Engineer: The target is a bacterial cupin domain: MIVTVDVDGRADYRERLVHRDVVLDESGRPAYLNSQLWGTPEGLPVVGSGVDPEEVTLPWFPEPGGVRFRFFTFQPMSNGEESAATHVSSGDESAEPSNFLDAYDSARPGKHISDSVDFVHVLSGEVVLELERREVLLRPGDVVIMRGTWHKWRNEGTQPCTVSSVMVGAKRHTSDDQSH

The starting antibody Fv, numbered sequentially along each chain, is: VH: QVQLTESGPGLVAPSQSLSITCTVSGFSLSDDPEHWVRQPPGKGLEWLVVIFENGDPDYNSALKSRLSISKDNSKSQVFLKMNSLQTDDTAMYYCARRFSLRYWGQGTTLTVSS VL: DIELTQSPATLSVTPGDSVSLSCRASQSVGEQLHWYQQKSHESPRLLIKYVYLLQSGIPSRFSGSGSGTDFTLSINSVETEDFGMYFCQQSLEYPYTFGGGTKLEIK

Analyst: All structures and binding effects discussed here come from computational prediction rather than measurement.

Engineer: I'm worried heavy-chain F99V + light-chain Y52W might wreck binding. Should I be?

Analyst: Yes, binding is predicted to worsen sharply. Heavy-chain F99, in CDR-H3, lies against target E130, R133, R134 and E135, while light-chain Y52, in CDR-L2, rests on target R139 and hydrogen-bonds to it. The variant has no reliable docked arrangement. Valine may be too small to replace the ring, but either substitution could be responsible.

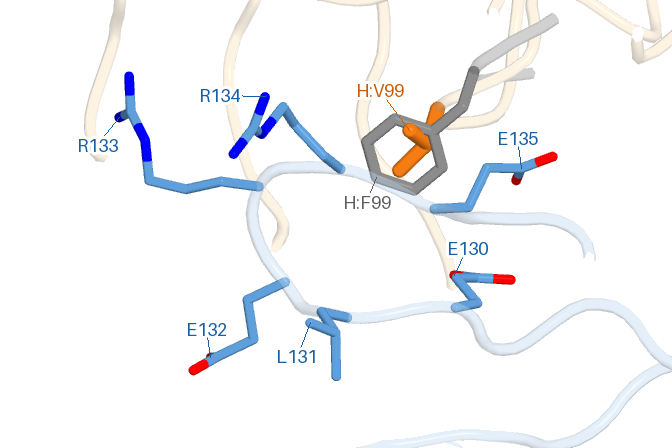
Heavy-chain F99V beside target E130 through E135, with the old side chain gray, the new one orange and target residues blue. In every panel, a dashed line is a polar contact in that particular model; a bond that most other predictions lack is treated as absent in the text.

Engineer: Can you tell me whether heavy-chain F52E + light-chain Y94Q damages the interface?

Analyst: Yes, predicted binding suffers badly. Both original residues hold target R133: F52, in CDR-H2, leans against it, and Y94, in CDR-L3, hydrogen-bonds to its backbone. Glutamate could in principle pair with that arginine, but no dependable complex emerges, suggesting that at least one of these aromatics matters.

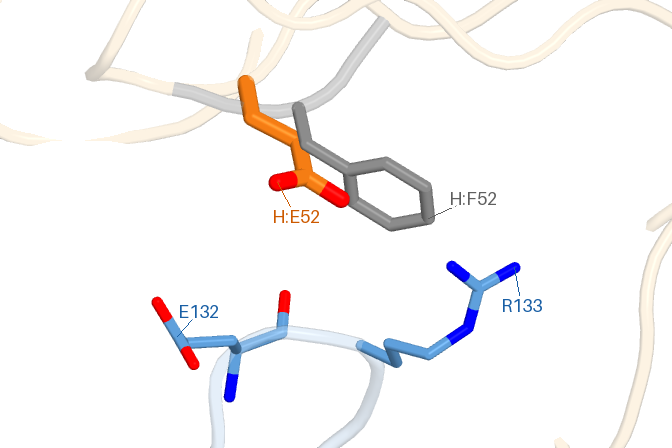
Heavy-chain F52E with target E132 and R133.

Engineer: Does heavy-chain D31F + F99R leave binding unchanged?

Analyst: No, predicted binding goes down. In CDR-H1, D31 sits near the like-charged target E82, whereas F31 touches target P109 and makes a backbone hydrogen bond to K111. R99 gains a salt bridge to target E130 and hydrogen bonds to the L131 and E132 backbone, but leaves R133 and approaches the positive K111. Heavy-chain E53 also loses its salt bridge to target R108. The gains apparently don't cover the losses.

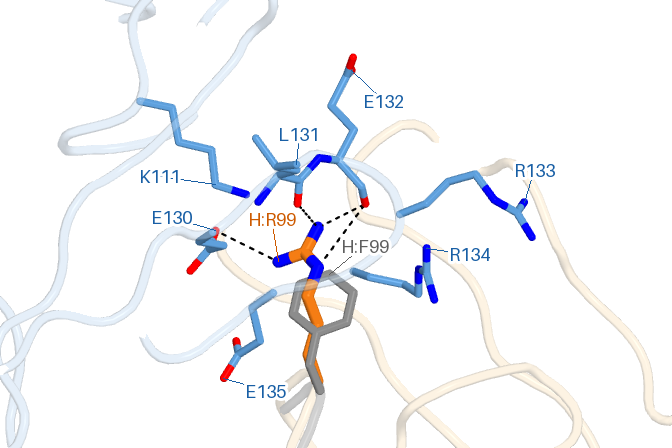
Heavy-chain F99R with target K111 and E130 through E135.

Engineer: Does heavy-chain F99N + light-chain L92Y weaken the interaction?

Analyst: Yes, it is predicted to weaken greatly, and the antibody cannot be placed with confidence. Small, polar asparagine probably cannot cover the surface that F99 does. L92, in CDR-L3, hydrogen-bonds to target R134 through its backbone, which tyrosine could also do unless its bulk shifts the loop.

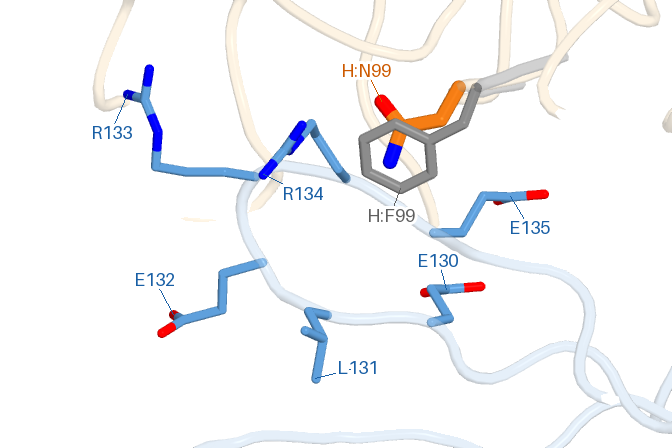
Heavy-chain F99N with target E130 through E135.

Engineer: Light-chain L53I + Y94Q: good idea or bad idea for binding?

Analyst: Bad idea; predicted binding drops steeply, leaving no trustworthy docking. L53, in CDR-L2, only grazes target E126 and L137, while Y94 bonds to the R133 backbone. Both variants containing Y94Q fare very poorly, which casts suspicion on it without isolating it.

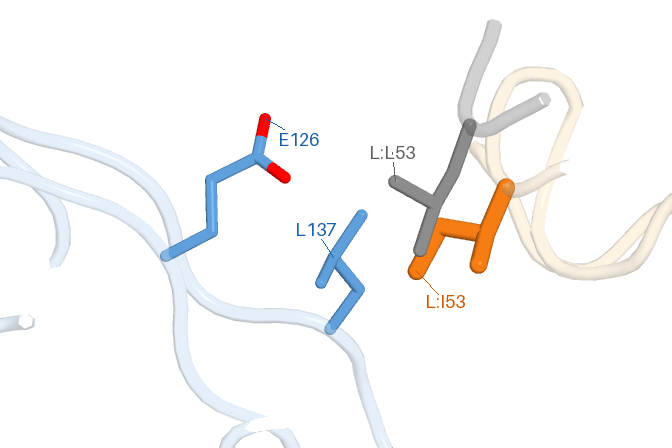
Light-chain L53I with target E126 and L137.

Engineer: Should I worry that heavy-chain F52Y + F99I might wreck binding?

Analyst: Yes, binding is predicted to be far worse, with no credible bound arrangement. Both phenylalanines normally touch target R133. Tyrosine keeps the ring and adds a hydroxyl, whereas isoleucine replaces a flat ring with a branched chain. I suspect the latter more, though they change together.

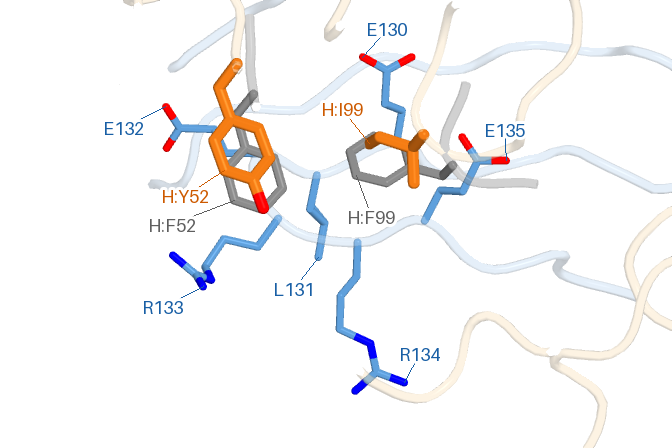
Heavy-chain F99I and F52Y with target E130 through E135.

Engineer: Would you be able to tell me whether heavy-chain R98L + light-chain E93Y harms the interface?

Analyst: No, predicted binding holds about level. R98, in CDR-H3, only brushes target G80, E82 and E156, and leucine still brushes E82. Position 93, in CDR-L3, makes no lasting contact with either side chain. The starting sequence remains the best design so far.

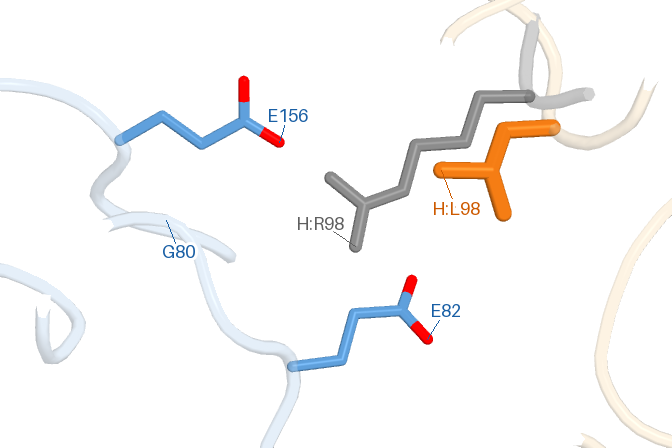
Heavy-chain R98L with target G80, E82 and E156.

Engineer: Does light-chain Q32V + L53V leave binding as it is?

Analyst: No, it goes down in the prediction. Q32, in CDR-L1, hydrogen-bonds to the backbone of target E135; valine has no polar group for that and loses contact. V53 still skims target L137 but no longer E126. The missing hydrogen bond seems the likelier cost.

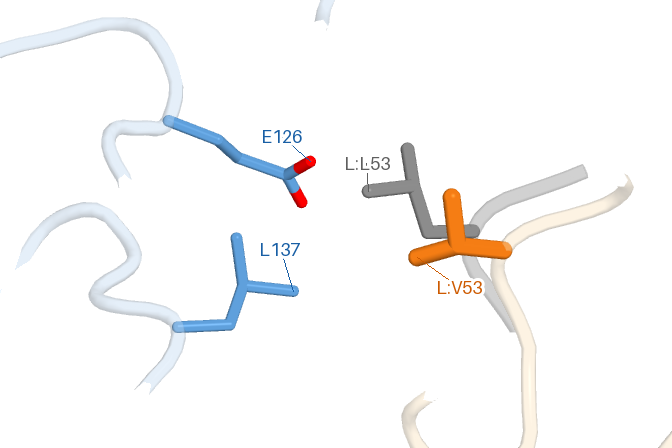
Light-chain L53V with target E126 and L137.

Engineer: Does heavy-chain R102K + light-chain Y50M weaken the interaction with the target?

Analyst: No, the interaction is predicted to tighten. Y50, in CDR-L2, hydrogen-bonds to target E135 and lies on V136 and L137. Methionine gives up the bond but nestles against that whole stretch, perhaps because a flexible, nonpolar chain fits the strand better. Heavy-chain F99 now also reaches target E132, and light-chain L53 meets E156. Position 102, in CDR-H3, has no steady contact either way, though an indirect effect is possible. Both substitutions carry forward as the best design so far.

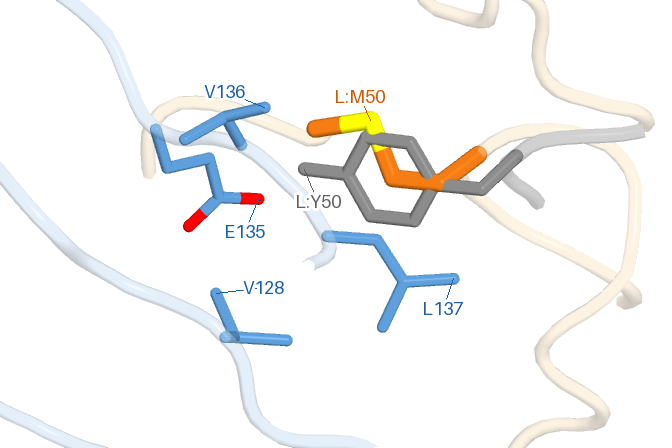
Light-chain Y50M with target V128, E135, V136 and L137.

Engineer: Is light-chain E31Y + Y52H a good idea or a bad one?

Analyst: Good idea; predicted affinity rises. In CDR-L1, E31 forms a salt bridge with target R139. Tyrosine instead hydrogen-bonds to that arginine and lies against both it and L137. H52 leaves R139 and hydrogen-bonds to target E126. Light-chain K49 also settles against target E156, while L53 eases off L137. The pair may divide the work well, with Y31 taking over R139 and H52 finding another partner. Both are kept in the new best design so far.

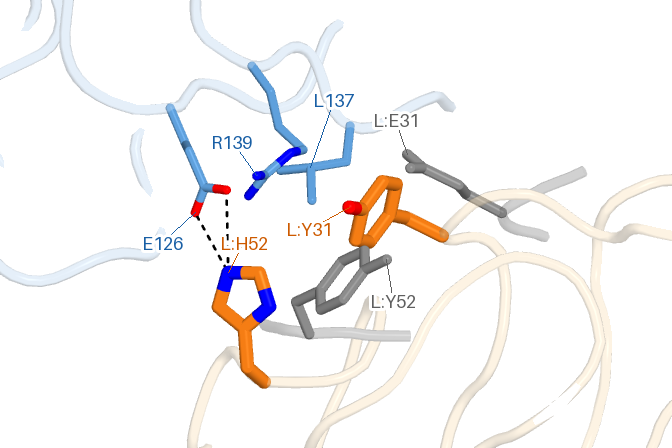
Light-chain Y52H and E31Y with target E126, L137 and R139.

Engineer: I'm worried about heavy-chain F99L + light-chain L53A. Could it wreck binding?

Analyst: Yes, predicted binding falls far below the best design so far. Leucine keeps target R133, R134 and E135 but misses E130 and E132, suggesting that hydrophobicity cannot replace the ring's reach. Alanine drops L53's faint contacts around target V128 and E156, and heavy-chain E53 loses its salt bridge to target R108.

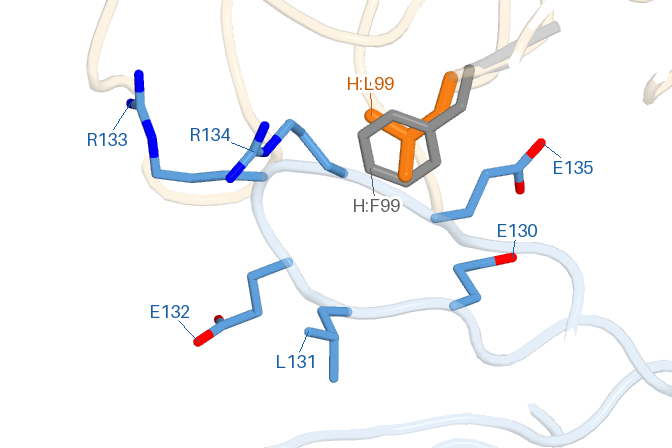
Heavy-chain F99L with target E130 through E135.

Engineer: Can you tell whether light-chain S56M + S91R damages the interface?

Analyst: Yes, binding likely suffers, according to the prediction. In CDR-L2, methionine extends S56's contact with target N79 to G80. In CDR-L3, S91 just grazes target R134, whereas arginine forms a salt bridge with E135. But heavy-chain S100 loses its hydrogen bond to that glutamate, and light-chain Y94 loses its bond to target R133. The arginine may be displacing established partners.

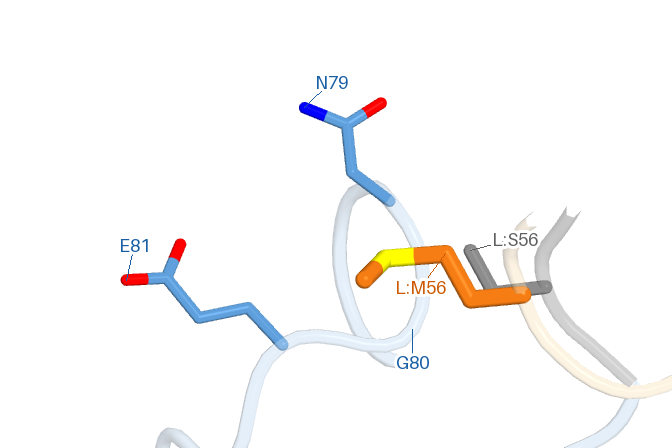
Light-chain S56M with target N79, G80 and E81.

Engineer: Does heavy-chain D32E + R98G leave binding unchanged?

Analyst: Yes, predicted binding is about the same, and the variant isn't kept. Position 32, in CDR-H1, stays negative and close to target E82 and E130. In the best design so far, R98 forms a salt bridge with target E82 but sits near the positive R154. Glycine removes both the attraction and the repulsion, which may roughly cancel.

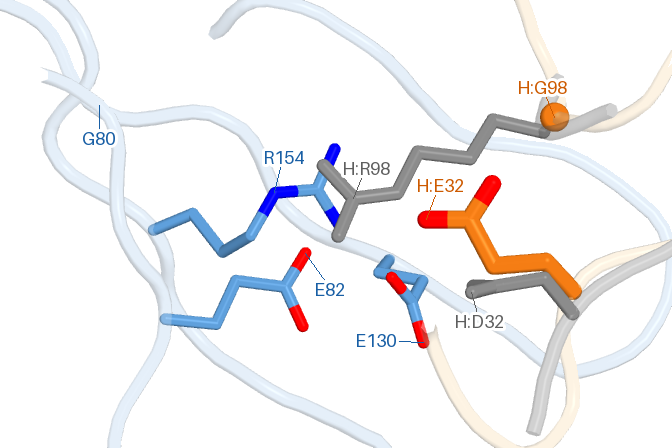
Heavy-chain D32E and R98G with target G80, E82, E130 and R154.

Engineer: Does heavy-chain S100R + light-chain H52W weaken the interaction?

Analyst: Yes, the predicted weakening is large. Arginine replaces the hydrogen bond from S100, in CDR-H3, to target E135 with salt bridges to E135 and E156, but comes near R154. Tryptophan keeps the bond to target E126 and touches R139. Meanwhile, heavy-chain R98 loses target E82, light-chain K49 loses its salt bridge to E135, and light-chain Y31 slips off L137. The bulkier side chains may crowd out their neighbors.

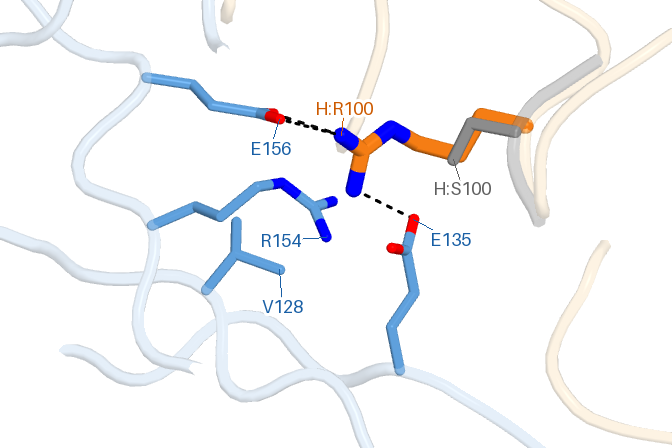
Heavy-chain S100R with target V128, E135, R154 and E156.

Engineer: Heavy-chain S100K + light-chain Y94F: good or bad for binding?

Analyst: Bad; predicted binding drops a long way. Lysine also trades the serine's hydrogen bond for a salt bridge to target E135, and light-chain K49 loses its close fit against E156. F94, lacking the hydroxyl, loses the bond to the target R133 backbone and scarcely reaches that residue. Either change could account for the drop.

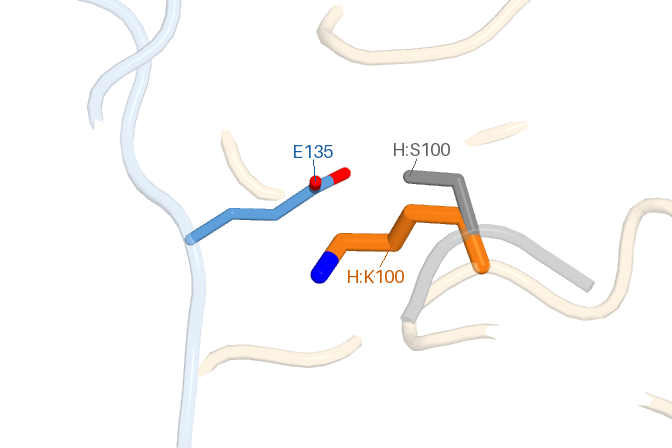
Heavy-chain S100K with target E135.

Engineer: Should I be worried that light-chain Y31L + Q32R might wreck binding?

Analyst: Yes, to a degree: binding is predicted to worsen. Leucine still touches target R139 but loses the hydrogen bond and the L137 contact. Arginine lies against target V136 instead of bonding to the E135 backbone. Heavy-chain S30 gains a bond to the target A107 backbone and light-chain L53 returns to L137, apparently without making up the difference.

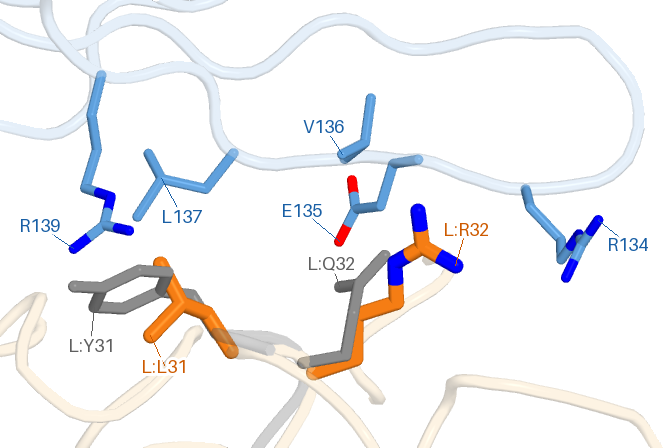
Light-chain Y31L and Q32R with target R134 through L137 and R139.

Engineer: Which design comes out best overall?

Analyst: The one carrying heavy-chain R102K and light-chain E31Y + Y50M + Y52H. It is predicted to bind far better than the starting design, with a confidently modelled interface.

Its sequence is: VH: QVQLTESGPGLVAPSQSLSITCTVSGFSLSDDPEHWVRQPPGKGLEWLVVIFENGDPDYNSALKSRLSISKDNSKSQVFLKMNSLQTDDTAMYYCARRFSLKYWGQGTTLTVSS VL: DIELTQSPATLSVTPGDSVSLSCRASQSVGYQLHWYQQKSHESPRLLIKMVHLLQSGIPSRFSGSGSGTDFTLSINSVETEDFGMYFCQQSLEYPYTFGGGTKLEIK

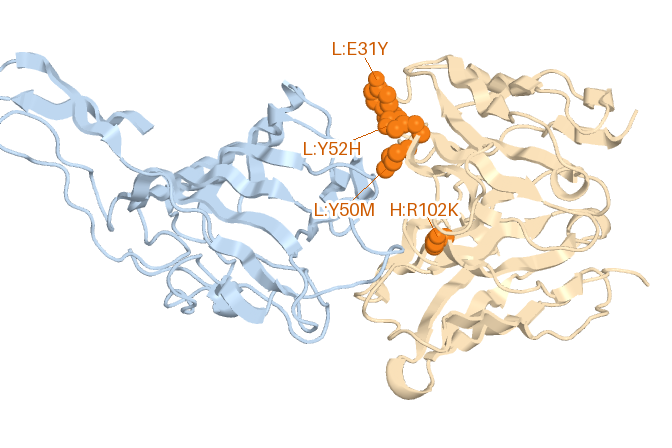
The whole final complex, with the target pale blue, the binder pale orange and side chains that differ from the start as orange spheres.

Engineer: So what does this target want from a binder?

Analyst: The predictions favor close coverage of target E130 through R139, though substitutions always come in pairs, so each position's role is inferred. Heavy-chain 99 seems to need a broad aromatic ring, since every variant replacing it fares worse. Target R133 is held by heavy-chain F52, a salt bridge from heavy-chain D58 and the hydroxyl of light-chain Y94. Target E135 suits a small hydrogen-bond donor at heavy-chain 100 and glutamine at light-chain 32 for its backbone.

Further along, the favored light-chain combination is flexible, nonpolar M50 over target V136 and L137, aromatic Y31 against L137 and R139, and polar H52 toward E126. Heavy-chain 32 and 98 and light-chain 93 appear more tolerant.

The predictions argue against shrinking F99, removing the hydrogen-bonding groups of light-chain Q32 and Y94, or adding long, positive side chains around target E135. Light-chain K49 already pairs with that glutamate, and each variant that adds another salt bridge there loses other contacts and is predicted to bind worse.